# Shaping a helical minibinder against SoxS

A phenylalanine on a helix of the regulatory protein SoxS, from Rhodobacterales, marks the site studied here. Around it lie prolines, leucines, a short strand and a glutamine–glutamate pair. The binder was a 63-residue miniprotein.

Target sequence: MAFTPLISLLHRIRRAASAPLAALALLATTGISAETADAAELVMVEQPGCAWCARWDAEIAPIYPKTAEGRFAPLRRADLRAMPEDLTLSRRVTFTPTFLIVEDGHEMARLEGYPGEDFFWPLITGLLQEHAGFVPTGSSHSAPDQTTAPLATNG

Starting binder: DEEEVRMHEYYIEILKEIIRRKMRQSPEEGRRFEREIKRLLEKKFRENGSDEEYDYLMGKFDQ

Backbone model:
């Protein structure tokens, strides 16, 4: 008996959601804005003259924003010598490129260096899945079928 | 070549940790990912005439 009045009230609130009162309803339900808790970034720490950064820019950067990984964790670039102050790192960055998986300003995982295209994807996708809650949807490059990219040497 | 081998060892250790985490959640998913990584190692190193490097890195992977 008590369930029916509550359901009717919820339906009326939803139908009035196009009204100005929808803003008040949002305030009543917020308290805890969980929607921002899953925001992730891929922070690429780079510096001028970094050959492996340039190689990543040639091989991955044009593709990255078009992937499920890139939509889940948008690329952010950082200069090794002027690291953003809004980041909490597990340890200092000493390699370029270094890829930090960041959630709410906190480092969740990292990949130091660039292993070439073939291994970058299983590494970065795996780190996103295990540390940031990424769930692959159809267009992930971690589903590894083979481009024959040469294994890059890190000089 | 020594630094190249050390970087490959580093990436293998990361992949092994990913596998361990997946195994804890789902042994089937962990073993599927492990098989895919082994296939990538074979493709990269054995098919390009790098049998010694393949044997070394696979040995590290299986430790």
């Amino acid at each position: 008996m008590a369930f029916t009045p509550l359901i009717s009230l919820l339906h009326r609130i939803r139908r009035a959601a196009s009204a100005p009162l929808a803003a008040l309803a949002l305030l009543a339900t917020t308290g805890i804005s969980a929607e921002t808790a899953d925001a992730a970034e891929l922070v690429m720490v780079e510096q001028p003259g970094c050959a492996w950064c340039a190689r990543w820019d040639a091989e991955i950067a044009p593709i990255y924003p078009k992937t499920a990984e890139g939509r889940f964790a948008p690329l952010r670039r950082a200069d090794l010598r002027a690291m953003p102050e809004d980041l909490t790192l597990s340890r200092r960055v000493t390699f370029t490129p270094t890829f930090l998986i960041v959630e709410d300003g906190h480092e969740m995982a990292r990949l130091e260096g660039y292993p070439g295209e073939d291994f970058f994807w299983p590494l970065i996708t795996g780190l996103l899945q295990e540390h940031a809650g990424f769930v692959p949807t159809g267009s992930s490059h971690s589903a590894p079928d083979q481009t024959t990219a040469p294994l890059a040497t890190n000089g | 070549d020594e630094e190249e081998v050390r970087m490959h060892e580093y990436y293998i250790e990361i992949l092994k940790e990913i596998i361990r985490r997946k195994m804890r959640q789902s042994p089937e998913e962990g073993r599927r990912f492990e098989r895919e990584i082994k296939r990538l190692l074979e493709k990269k190193f054995r098919e390009n005439g790098s049998d010694e490097e393949y044997d070394y890195l696979m040995g590290k992977f299986d430790q």

Every structure and outcome below is a model's prediction, plausible but untested by experiment.

Initially, the binder's first helix ran from the target's strand at Glu112, across Leu123 and Leu127, to Gln129 and Glu130. Its second helix covered the target's Phe119 and Pro122. Each step made swaps in the parent sequence, the best design up to that point, and was compared with it.

## 1. Y11W and L40S

With Y11W and L40S, the modelled interface deteriorated sharply. The binder's Tyr11 had packed against the target's Leu111, Pro115 and Leu123 while hydrogen-bonding to the backbone of Glu112 and Tyr114. Tryptophan lost the Tyr114 bond and the Leu111 contact. Ser40 still reached the target's Phe119, but offered less nonpolar surface than leucine. Either swap could have been costly, and both were dropped.

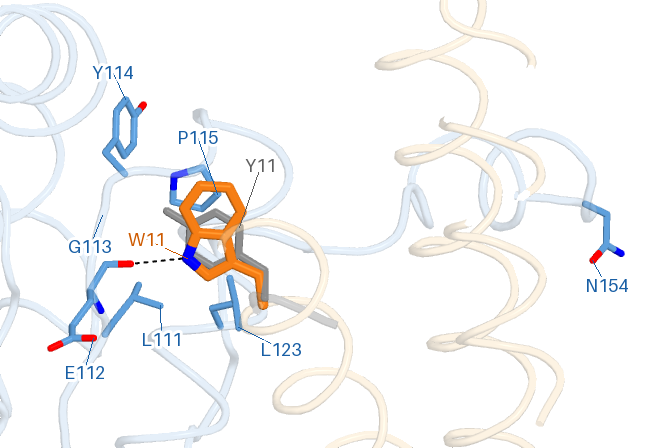
Y11W beside target Leu111, Glu112, Tyr114, Pro115 and Leu123, with the old side chain gray, the new one orange and target residues blue. Here and below, any dashes link polar atoms that lie close in one sampled model; the text follows the consensus of the predictions, so the two can differ.

## 2. Y10F and F45Y

Y10F with F45Y was strongly disfavored by the calculation, which could no longer place the binder reliably. The binder's Tyr10 had hydrogen-bonded to the backbone of target Glu112, and phenylalanine lacks the hydroxyl for this. Phe45 had made no lasting target contact, although a new hydroxyl there might have disturbed the binder's own packing.

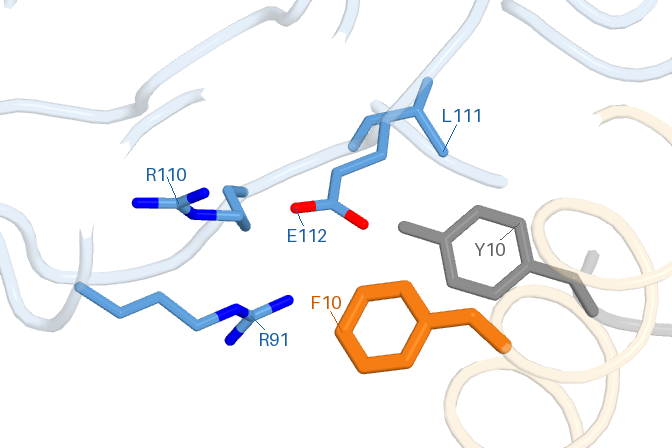
Y10F near target Arg110, Leu111 and Glu112.

## 3. Y11L and K44W

The variant carrying Y11L and K44W was much less likely to bind, by the model, and had no dependable placement. Leucine could not supply the backbone hydrogen bonds of the binder's Tyr11, a plausible cause. However, tryptophan also added bulk where the binder's Lys44 had rested on target Phe119.

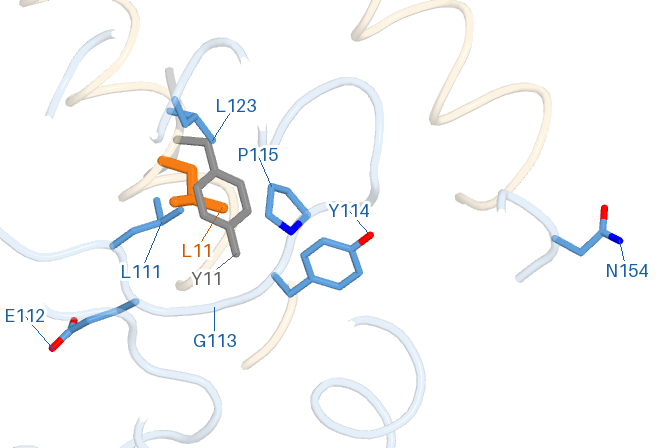
Y11L near target Leu111, Glu112, Tyr114, Pro115 and Leu123.

## 4. R21F and I37M

After R21F and I37M, the modelled interface improved. The binder's Arg21 had hydrogen-bonded to the backbone of target Glu130. Phenylalanine instead lay against Gln129 and Glu130, whose side-chain carbons can support a ring. Met37 kept isoleucine's contact with target Pro122.

The binder also shifted. Its Ile18 reached target Leu123, its Lys22 lost a salt bridge to Glu130, and its Glu17 came close to that like-charged residue. Better packing apparently outweighed the poorer electrostatics, and this variant became the parent sequence.

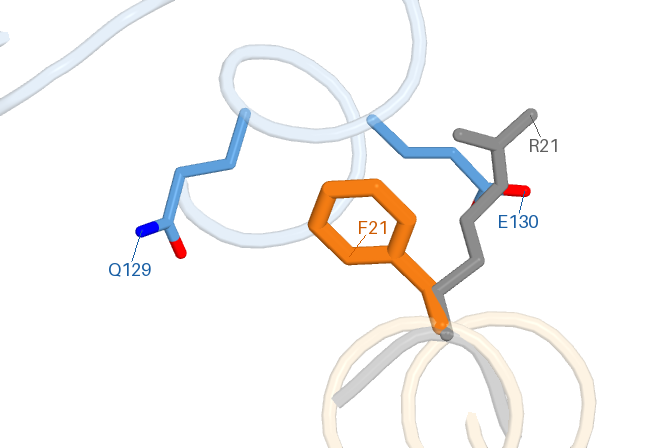
R21F beside target Gln129 and Glu130, with the old binder laid onto the new pose.

## 5. I14W and F21D

Predicted binding was far weaker with I14W and F21D, and the binder's position became uncertain. Its Ile14 had fitted against target Leu123 and Leu127, where tryptophan may have been too large. Aspartate at binder position 21 removed the ring and brought negative charge toward target Glu130. Both swaps were discarded.

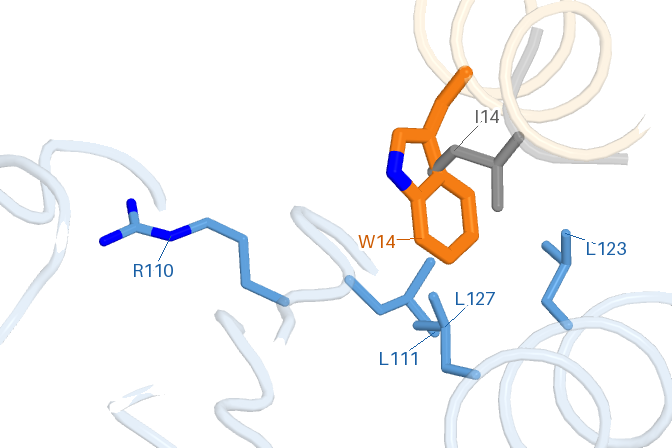
I14W near target Leu111, Leu123 and Leu127.

## 6. L15W and I18R

The calculation heavily disfavored L15W with I18R and settled on no trustworthy arrangement. The binder's Leu15 had touched target Phe119 and Leu123, and its Ile18 had covered Leu123 and Gly126. Crowding by tryptophan or burial of arginine's charge could each have spoiled this nonpolar stretch.

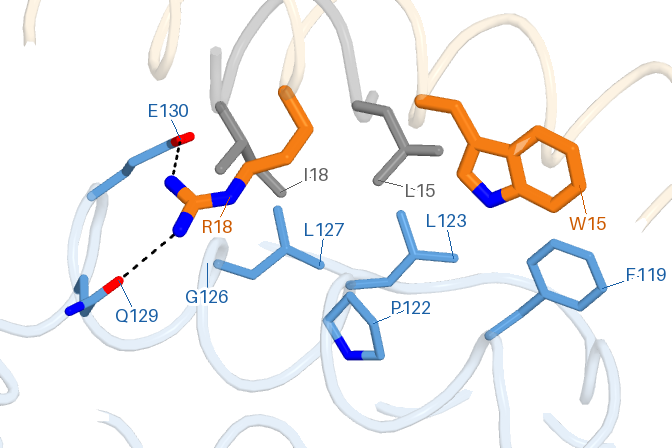
I18R and L15W near target Phe119, Pro122, Leu123, Gly126 and Leu127.

## 7. F21Q and Q25L

F21Q and Q25L made binding much less likely, by the model, leaving the complex poorly defined. Glutamine removed the binder's ring from target Gln129 and Glu130, while the binder's Gln25 had held no stable contact. Lost packing at position 21 was the more direct explanation, though Leu25 could not be excluded.

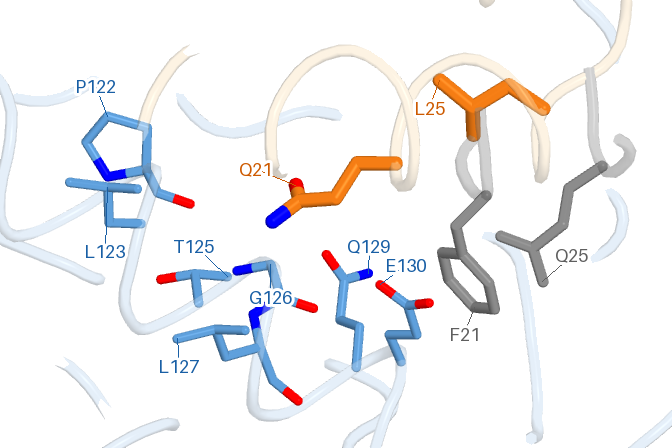
F21Q and Q25L near target Gln129 and Glu130, with the variant laid onto the earlier design's pose.

## 8. H8W and F21R

Combining H8W with F21R left predicted binding essentially unchanged. The binder's His8 had only grazed target Pro115 and Phe119, whereas tryptophan packed against both. Arg21 touched target Gln129 but not Glu130, and the binder's Glu17, Ile18 and Lys22 lost contacts with Glu130, Leu123 and Gln129, respectively. A gain at one end may have offset losses at the other. The parent sequence was retained.

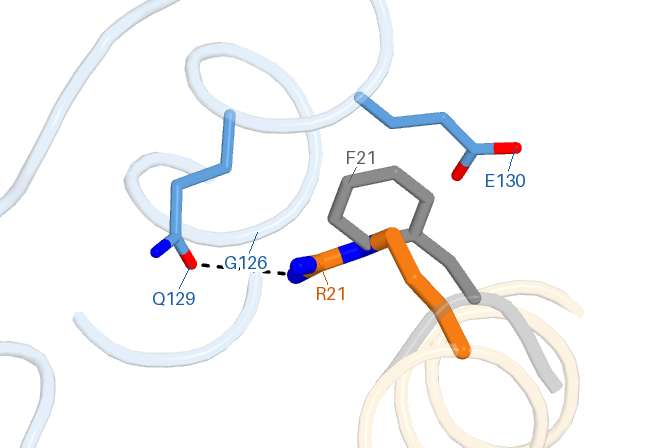
F21R beside target Gly126, Gln129 and Glu130.

## 9. E28F and F33M

E28F with F33M was neither favored nor disfavored by the calculation. Binder position 28 stayed clear of the target. Met33 only brushed target Pro122, on which phenylalanine had packed, while the binder's Lys44 gained a hydrogen bond to the backbone of target Pro115. The ring at position 33 seemed dispensable in this combination, but neither swap was kept.

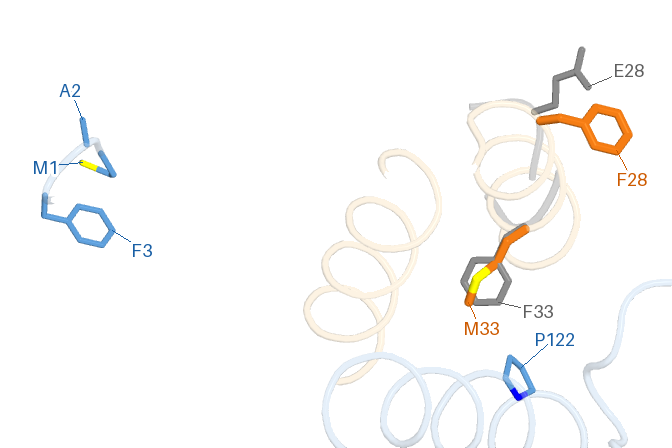
F33M and E28F, with target Pro122 and the N-terminal Met1, Ala2 and Phe3.

## 10. H8W and K44Y

Predicted binding was stronger with H8W and K44Y. The binder's Trp8 again turned a glancing contact into packing against target Pro115 and Phe119, and Tyr44 replaced lysine against Phe119. Broad aromatic faces suit proline and phenylalanine rings, which probably explains the gain.

It came despite the binder's Leu15 leaving Phe119, and its Leu40 and Lys43 losing their packing and salt bridge, respectively, with target Asp118. Both swaps entered the parent sequence, with their separate contributions unresolved.

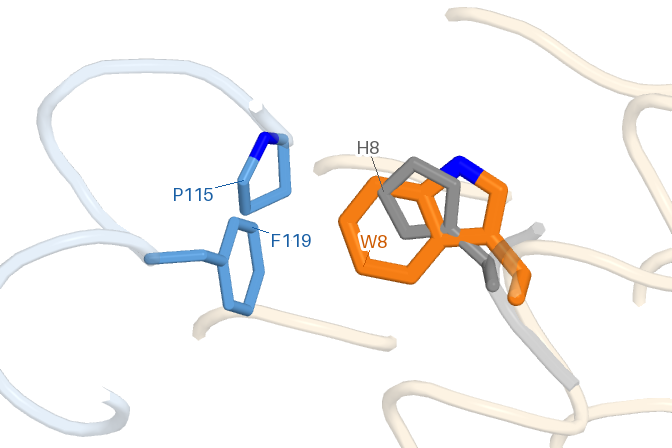
H8W beside target Pro115 and Phe119.

## 11. I18L and Q25R

The modelled interface held about level with I18L and Q25R. The binder's Leu18 stayed on target Gly126 and traded Leu123 for Leu127, while Arg25 only skimmed target Gln129. An aliphatic side chain of the same size apparently served equally well at position 18. The parent sequence stood.

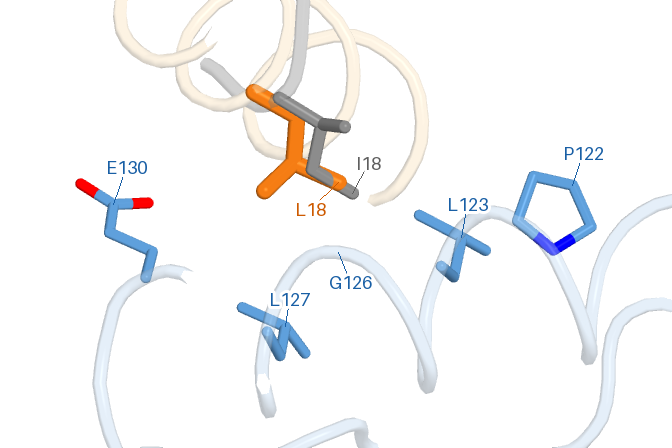
I18L near target Leu123, Gly126 and Leu127.

## 12. S26N and M37I

S26N and M37I left the binder about as likely to bind, by the model. Its loop position 26 made no stable target contact, and Ile37 covered target Pro122 as methionine had. Since undoing I37M cost nothing evident, R21F probably supplied most of the gain in step 4. The parent sequence kept Ser26 and Met37.

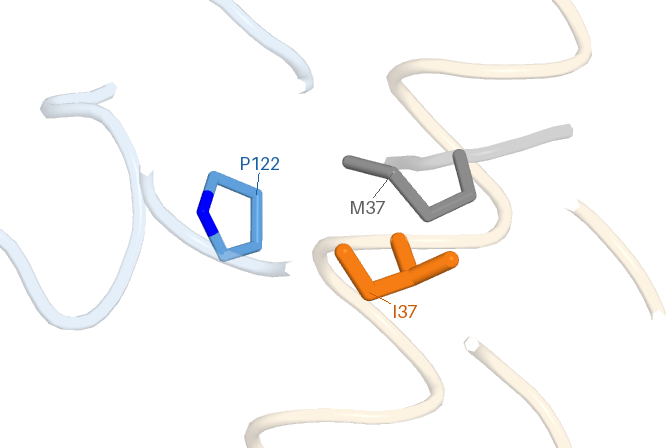
M37I beside target Pro122.

## 13. Y10I and L41F

With Y10I and L41F, predicted binding was weaker. The binder's Tyr10 had been hydrogen-bonding to the backbone of target Arg110 and Glu112, and isoleucine lost touch with the target. Phe41 made only marginal contact with target Phe119, although the binder's Leu15 regained it. Together with step 2, this suggested a role for the Tyr10 hydroxyl, without isolating it.

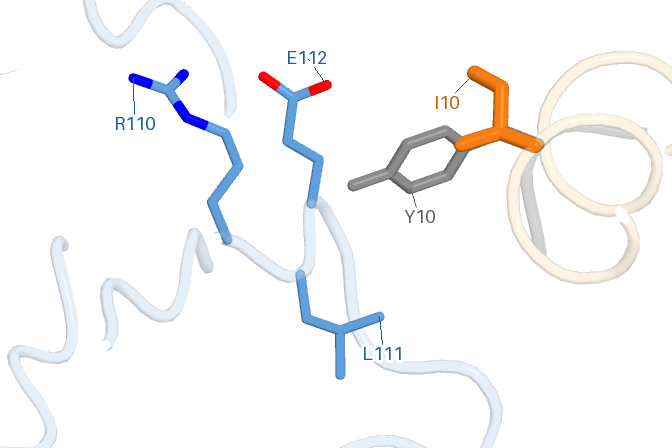
Y10I near target Arg110, Leu111 and Glu112.

## 14. S26K and E36D

The calculation was largely indifferent to S26K and E36D. Neither binder position held a lasting target contact before or after, so little change was to be expected. The binder's Leu40 regained target Asp118 without evident benefit, and the swaps were not carried forward.

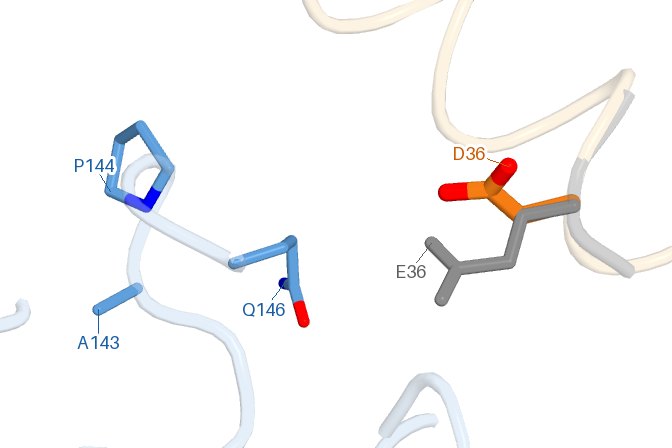
E36D near target Ala143, Pro144 and Gln146.

## 15. I14Y and R32I

The modelled interface deteriorated severely with I14Y and R32I, and no reliable placement emerged. The binder's Arg32 had not engaged the target, whereas its Ile14 had sat against target Leu123 and Leu127. As in step 5, a large aromatic probably overfilled that space.

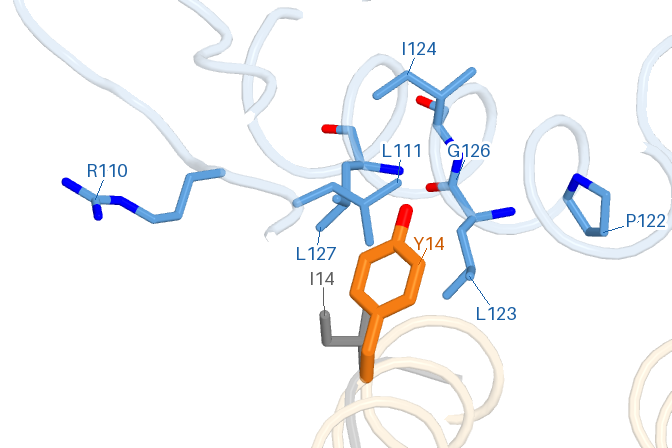
I14Y near target Leu111, Leu123 and Leu127, with the variant laid onto the earlier design's pose.

## 16. W8F and I18Y

W8F with I18Y gave much weaker predicted binding. The binder's Phe8 kept target Phe119 but lost Pro115. Tyr18 left target Leu123, packed on Thr125, Gly126 and Gln129, and formed hydrogen bonds with Gln129 and Glu130.

The binder shifted, gaining contacts through Leu15 and Leu40 but losing others, including Tyr11's bond to the backbone of target Tyr114 and Lys22's bond to Gln129. The new contacts apparently could not compensate for the displacement, and both swaps were dropped.

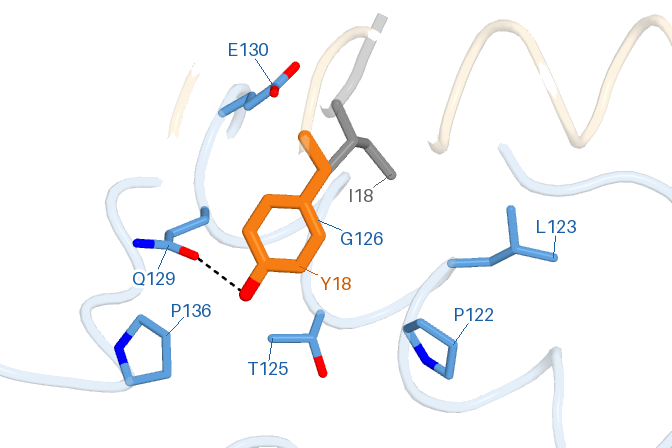
I18Y near target Leu123, Thr125, Gly126, Gln129 and Glu130.

## What the predictions favor

The best design came from step 10 and carried H8W, R21F, I37M and K44Y. Its interface was confidently modelled, and its predicted binding was far stronger than the starting binder's.

Final binder: DEEEVRMWEYYIEILKEIIRFKMRQSPEEGRRFEREMKRLLEKYFRENGSDEEYDYLMGKFDQ

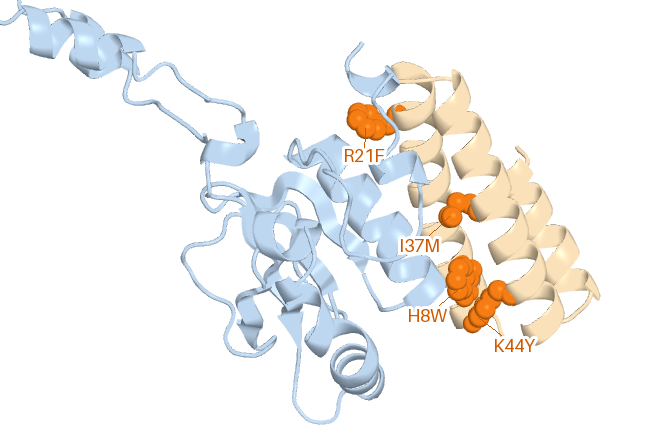
The final complex, with the target pale blue, the binder pale orange and side chains that differ from the start shown as orange spheres.

Because swaps came in pairs, these preferences are inferences. The predictions favor tyrosines at binder positions 10 and 11, which combine packing with hydrogen bonds to the target backbone at Arg110, Glu112 and Tyr114. They favor medium aliphatic residues at binder positions 14, 15 and 18, over target Leu123, Gly126 and Leu127.

Aromatic bulk fits better on either side of that stretch. The binder's Trp8 and Tyr44 join its Leu40 and Leu41 around target Phe119, with Trp8 also covering Pro115, while its Phe21 lies on Gln129 and Glu130. Against target Pro122, binder position 37 accepts methionine or isoleucine.

The calculations argue against replacing Tyr10 or Tyr11, putting large aromatic or charged side chains into the binder's central aliphatic stretch, and placing aspartate or glutamine at position 21.